A binder for this site on a bacterial PepSY domain-containing protein has to meet different kinds of chemistry at once. A helix mixes charged side chains with aliphatic and aromatic ones, while a neighboring strand offers backbone groups for hydrogen bonding. The binder here is a nanobody, with residues numbered sequentially rather than by an antibody scheme. All structures and outcomes are computed, and none rests on a binding measurement.

Target sequence: MTVTVLEAVEDMLRSTYQQGKWTDGQRFFVQVRAYLGSQVHIRLHNMETGVTYDRLYDLSTGQVVAEHERASR

Starting nanobody: QVQLQESGGGSVQAGGSLTLSCAASGYTGNIRLMGWFRQAPGKENEGVAAITLRTGRPTYADSVKGRFTISRDNAKDTVYLRMNSLKPEDTAIYYCASITLDLLRLLVESYWGQGTQVTVSS

Here is the predicted structure of the unmutated complex.
């Protein structure tokens, strides 16, 4: 089932919400990068802590192909 | 600014039901998700349920699947959490939370309400 970039961003927001990655007043910067073959990389960059949550989505299937959480530097 | 007001909390016997509601006000046009977190004394916040306002797609914590149902009204500024088969371990302060997405600034922000107490006695 194909999905849009917006749908993938919403899926990631929903997943991070469920995982308890949010607190009151927290802000993330969103970065999106497209690759060949229907893949998109979405990064949520926590503006307070510097932690990033990264997912690679396959837009043709709506599936998460890879994900990674990186601690701040 | 988004302001969130929870209601519907209270005390109930184990096995009972409650419905929480959350109304958003202020600058609500960018809200993408709404839902609930809960915090029991001495515990970390737990994400309970959330719903994508554009699509109505929900997500649930494993601990509440099959017992709790999140829904939205047609105006998309109010969400409900129907809680069935309540257990003492569901006792907590329940916070409504929203996530906004500003597509022009690529900024995501979380706003929480003040919380409503749910107490489940055995």
């Amino acid at each position: 089932m194909t999905v849009t970039v917006l749908e993938a961003v919403e899926d990631m927001l929903r997943s991070t919400y469920q995982q308890g990655k949010w607190t009151d007043g927290q802000r993330f910067f969103v970065q999106v990068r497209a690759y060949l073959g229907s893949q998109v990389h979405i990064r949520l960059h926590n503006m307070e802590t510097g932690v990033t949550y990264d997912r690679l989505y396959d837009l043709s299937t709506g599936q998460v192909v890879a994900e990674h959480e990186r601690a701040s530097r | 600014q988004v302001q969130l007001q929870e209601s519907g909390g209270g005390s109930v016997q184990a096995g009972g039901s409650l419905t929480l509601s959350c109304a958003a006000s202020g600058y609500t046009g960018n809200i993408r998700l709404m839902g609930w977190f809960r915090q029991a004394p001495g515990k970390e916040n737990e994400g309970v349920a959330a719903i994508t306002l554009r699509t109505g797609r929900p997500t649930y914590a494993d601990s509440v699947k099959g017992r709790f149902t999140i829904s939205r009204d047609n105006a998309k500024d109010t969400v409900y959490l129907r809680m069935n088969s309540l257990k003492p371990e569901d006792t907590a302060i329940y916070y409504c939370a929203s996530i906004t997405l500003d597509l022009l600034r690529l900024l995501v922000e979380s706003y929480w309400g003040q919380g409503t107490q749910v107490t489940v006695s055995s």

The nanobody's CDR1 and CDR2 loops face the helix, its framework meets the target's Tyr17, and CDR3 pairs with the strand. Each variant is compared with the reference, the best design so far, which is initially this starting sequence.

The first variant combines L33W, R57F and L107A. Leu33 rests against the target's Leu13 and Arg14, Arg57 lies beside that same arginine, and Leu107 grazes the target's Arg27, Phe28 and Met47. Computed binding goes down sharply. No reliable complex emerges, and the changes cannot be judged separately.

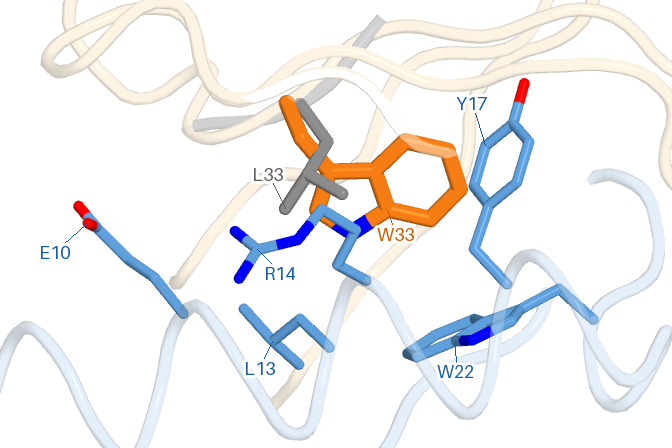
L33W is overlaid on the earlier pose near the target's Leu13, Arg14 and Tyr17, with the old side chain gray, the new one orange and target residues blue. Throughout, dashed lines are the polar contacts of just the one model drawn; only those that persist from model to model count as bonds in the text.

L53R replaces a CDR2 leucine that has no lasting contact with the target. The change is predicted to be harmful. Arginine finds no partner either, so the contacts leave the loss unexplained.

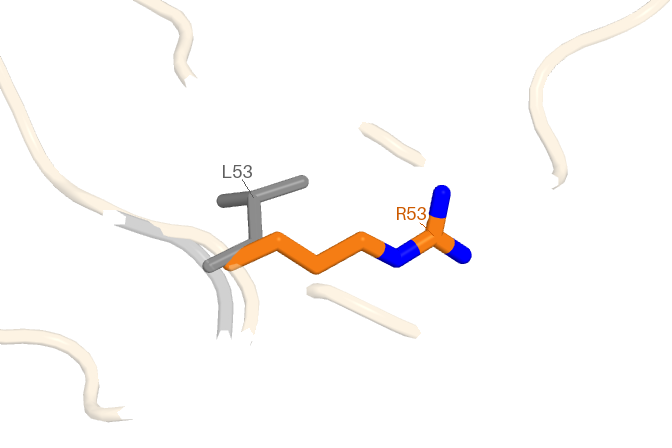
L53R is shown with no target residue close enough to draw.

In CDR3, R105V exchanges an arginine that only brushes the target's Phe29. This is computed to be unfavorable. Valine's contact is equally faint, but the binder's Val108 gains the target's Phe28 while its Leu33 loses the target's Leu13, suggesting an indirect effect.

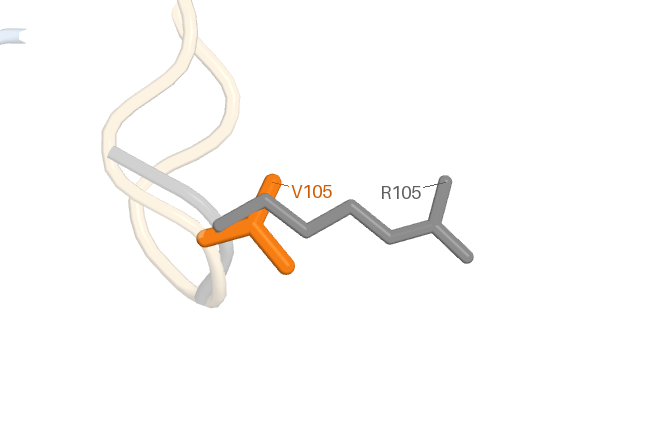
R105V is shown without target residues, none being near enough.

Y111F removes the hydroxyl from a tyrosine in marginal contact with the target's Asp24. The change is predicted to be harmless, with no clear gain, and is not kept. Phenylalanine sits much the same way, so the hydroxyl seems dispensable, although the binder's Arg32 loses its salt bridge to the target's Glu10.

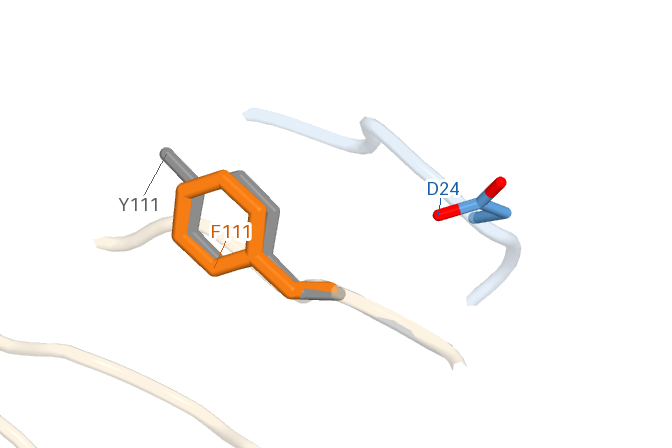
Y111F appears beside the target's Asp24.

R54I, P58T and S110G come together. Arg54 forms salt bridges with the target's Glu7 and Glu10, and Pro58 has no stable contact. Ser110 leans on the target's Trp22 and hydrogen-bonds, backbone to backbone, with Gly25 and Gln26. Computed binding goes up, and this variant becomes the reference. Ile54 lies against the target's Leu6 and Glu10, with a backbone hydrogen bond to the latter. Thr58 skims the target's Arg14, and Gly110 keeps the backbone pairing. Close packing may outweigh exposed salt bridges, but this variant alone cannot assign credit.

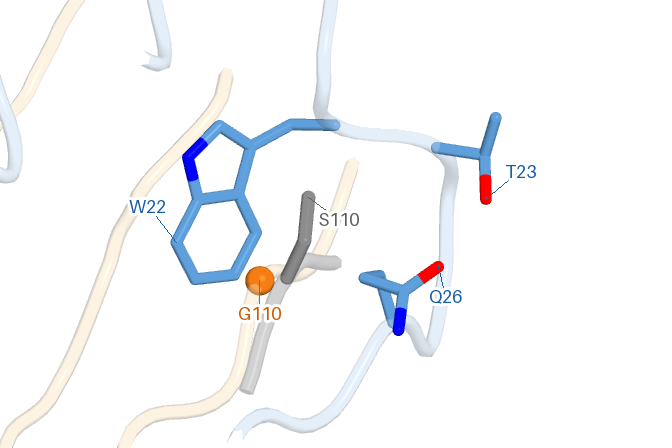
S110G is shown with the target's Trp22, Thr23 and Gln26.

L107F puts an aromatic ring in place of a leucine now resting on the target's Arg27 and Met47. It is computed to be strongly unfavorable. The complex cannot be modelled with confidence, leaving no contacts to explain why.

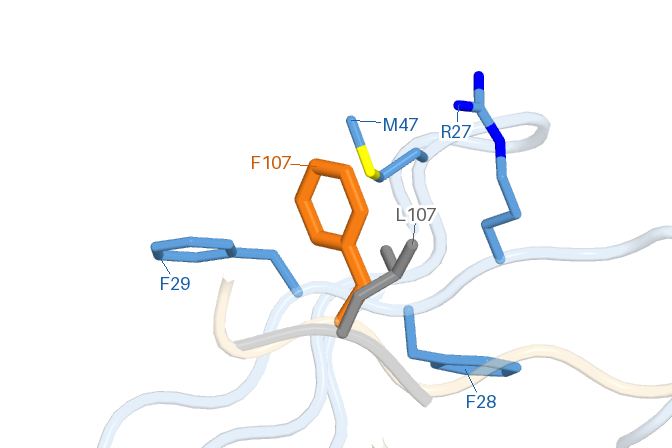
L107F appears among the target's Arg27, Phe28, Phe29 and Met47.

I54R restores arginine where isoleucine contacts the target's Leu6 and Glu10. Computed binding goes down. Arginine reaches Leu6 and regains the salt bridge to Glu10, but the backbone hydrogen bonds from binder positions 53 and 54 to that glutamate disappear. This isolates a benefit of isoleucine, which probably seats CDR2 more closely on the helix.

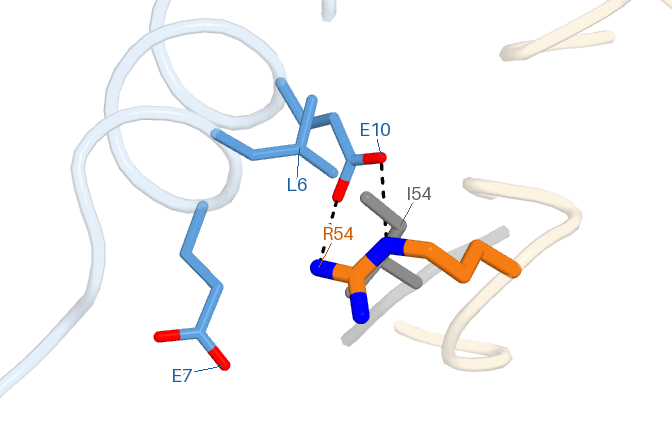
I54R faces the target's Leu6, Glu7 and Glu10.

R32F alters a CDR1 arginine that now lies against the target's Leu13. The change is predicted to be very harmful. No trustworthy binding mode is found; perhaps a rigid ring cannot follow the path of the flexible arginine.

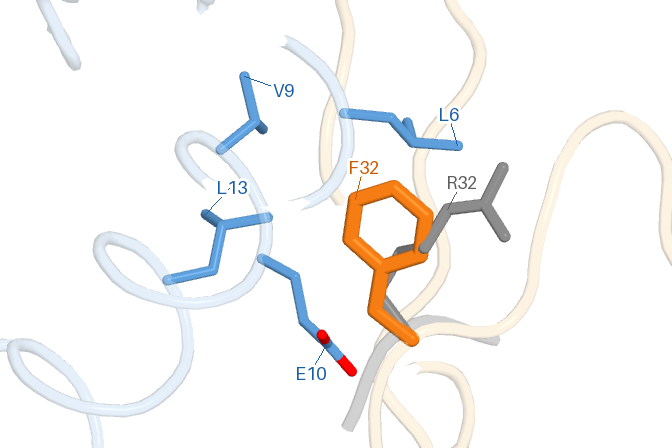
R32F is drawn with the target's Leu6, Val9, Glu10 and Leu13.

Another variant joins R57Y, L106V and G110D. Arg57 makes a salt bridge to the target's Asp11 and lies along Arg14. Leu106 contacts the target's Phe29 and pairs with the Val30 backbone, while Gly110 pairs with Gly25 and Gln26. Computed binding falls steeply. The arrangement becomes uncertain, and either the removed salt bridge or disturbed strand pairing could be responsible.

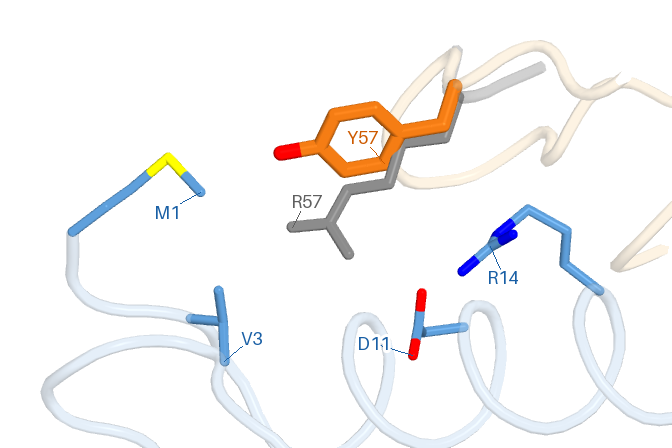
R57Y is overlaid on the earlier pose near the target's Asp11 and Arg14.

T52R, L106F and L107R all enlarge side chains. Thr52 hydrogen-bonds to the target's Glu10 and touches Arg14; Leu106 meets the target's Phe29 and Val30, and Leu107 its Arg27 and Met47. The set is computed to be highly unfavorable. No dependable complex results, possibly because each new arginine lands near one on the target.

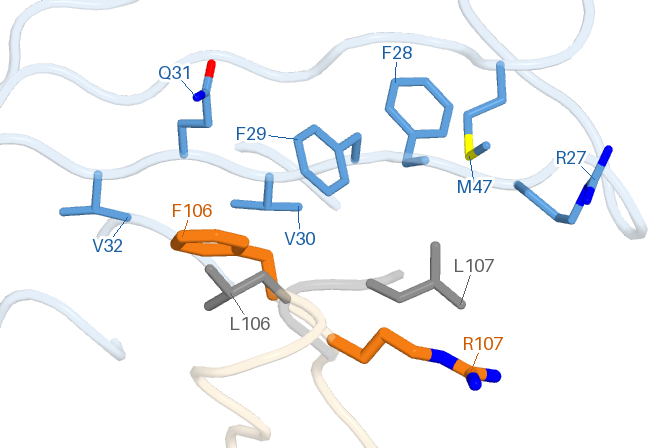
L106F and L107R lie along the target's Arg27 to Val32, with Met47 nearby.

L107R alone replaces the leucine against the target's Arg27 and Met47. Computed binding drops substantially. The new arginine reaches the target's Phe29 and Met47 but brings positive charge close to Arg27, and the binder's Leu106 loses its contact with Phe29. Repulsion is a likely cause.

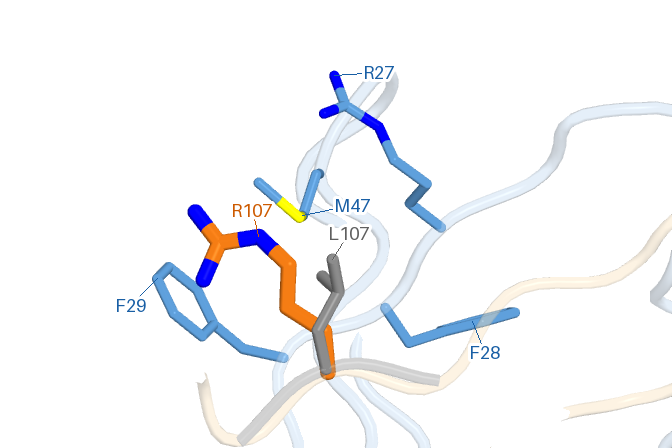
L107R is shown with the target's Arg27, Phe29 and Met47.

L107S puts a small polar group at the same contact with the target's Arg27 and Met47. It is predicted to be severely harmful. No credible placement is obtained, and serine plausibly leaves too much of this patch uncovered.

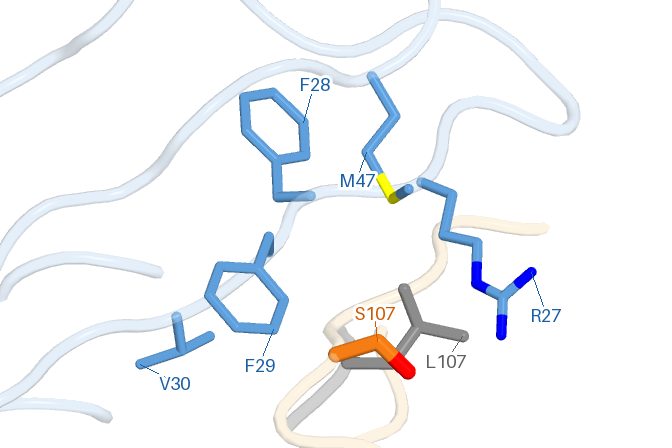
L107S appears near the target's Arg27, Phe29 and Met47.

L53V shortens a residue whose backbone now hydrogen-bonds to the target's Glu10. The change is computed to be favorable and enters the reference. Valine keeps that bond, and neighboring Ile54 gains contact with the target's Glu7, though the binder's Val108 loses the target's Phe28. A compact side chain may help the loop settle, consistent with the earlier result for arginine.

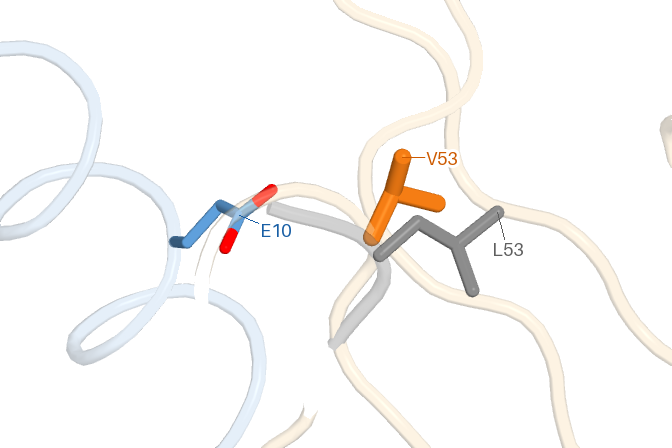
L53V is drawn beside the target's Glu10.

T52I, E109S and G110S are made together. Thr52 contacts the target's Glu10 and Arg14, Glu109 lies on its Arg27, and Gly110 pairs with its Gly25 and Gln26. Computed binding goes far down. The pose is unresolved, but losing a hydroxyl and a negative charge near charged partners may contribute.

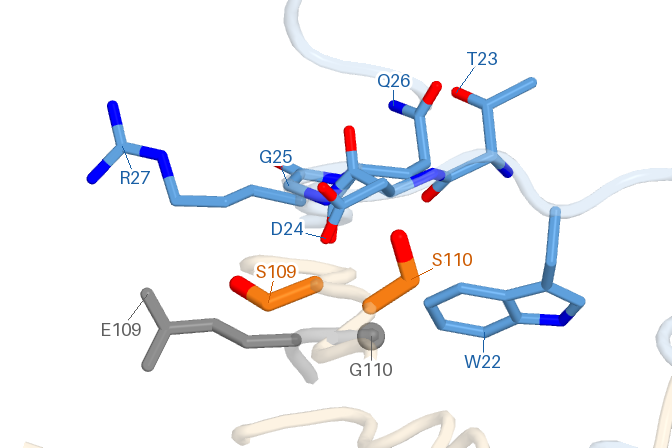
G110S and E109S are overlaid on the earlier pose beside the target's Trp22 to Arg27.

V53L, E109Y and G110S alter residues that meet the target's Glu10, Arg27 and Gly25–Gln26 backbone, respectively. The combination is predicted to be very harmful. Again no convincing complex forms. It shares the loss of Glu109 and Gly110 with the previous variant, but neither is singled out.

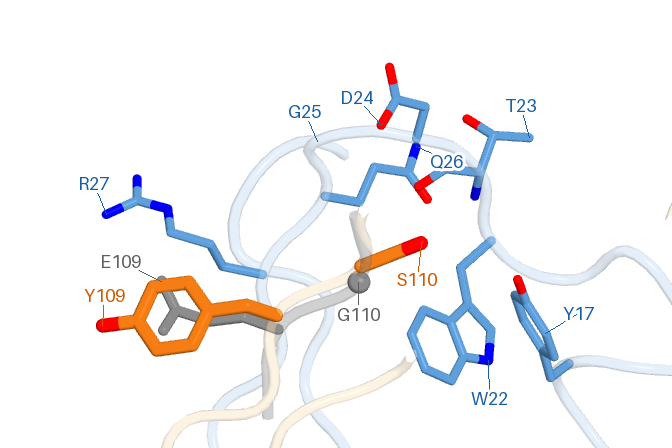
G110S and E109Y are shown with the target's Tyr17, Trp22 and Arg27.

G110Y adds a large ring to the glycine paired with the target's Gly25 and Gln26. This is computed to be markedly unfavorable. Tyrosine touches the target's Tyr17, Trp22 and Thr23, but the backbone pairing is lost, and the binder's Phe37 and Trp112 part from Tyr17 and Trp22, respectively. The ring appears to wedge the surfaces apart.

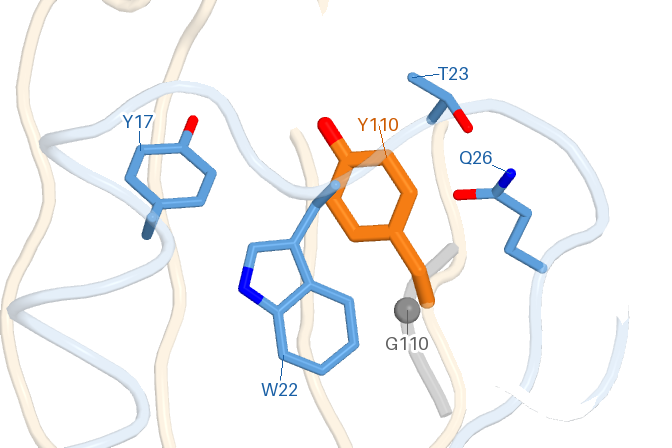
G110Y sits among the target's Tyr17, Trp22, Thr23 and Gln26.

L107F returns, now with Val53 present and Leu107 touching the target's Phe29 and Met47. It is predicted to be helpful and is adopted. The ring lies against the target's Arg27 and Phe29, both suitable partners for an aromatic face. The binder's Val108 regains the target's Phe28, and its Glu109 forms a salt bridge with Arg27. Only distant position 53 distinguishes this from the earlier L107F variant, and the contacts do not explain the reversal.

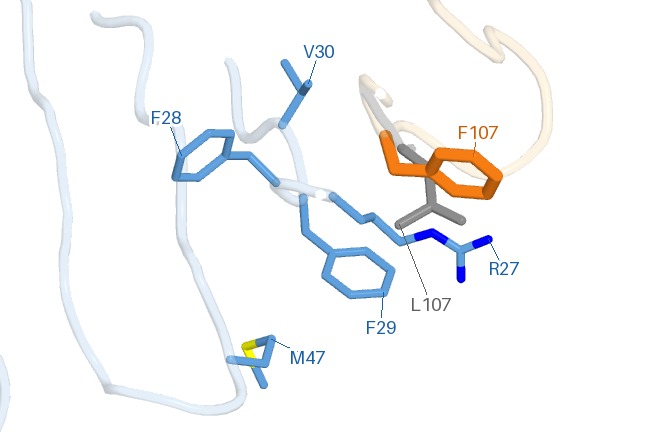
L107F is drawn with the target's Arg27, Phe28, Phe29, Val30 and Met47.

The best design carries L53V, I54 from R54I, P58T, L107F and S110G. Its interface is modelled with confidence, and its predicted binding is far better than that of the start.

Final nanobody: QVQLQESGGGSVQAGGSLTLSCAASGYTGNIRLMGWFRQAPGKENEGVAAITVITGRTTYADSVKGRFTISRDNAKDTVYLRMNSLKPEDTAIYYCASITLDLLRLFVEGYWGQGTQVTVSS

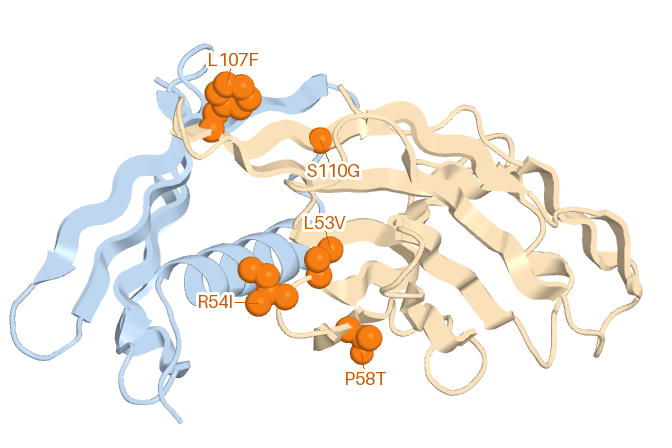
The final complex shows the target in pale blue, the binder in pale orange and the changed side chains as orange spheres.

Along the helix, the predictions favor compact Val53 and hydrophobic Ile54 over arginines, within a CDR2 loop that hydrogen-bonds to the target's Glu10 through its backbone, Thr52 and Thr55. The binder's Arg57 pairs with the target's Asp11, and Arg32 is better kept than made phenylalanine. Nonpolar Leu33, Phe37, Ile99 and Trp112 cover the target's Leu13, Tyr17 and Trp22, though none is tested alone.

Along the strand, they favor backbone pairing through binder positions 106, 108 and 110, with a small residue at 110 and Glu109 opposite the target's Arg27. Position 107 suits a sizeable hydrophobic side chain, with phenylalanine preferred only in the Val53 background. The models argue against positive charge or a small polar group at 107, against replacing Arg105 with valine, and against bulk at 110 that adds side-chain contacts at the expense of backbone hydrogen bonds.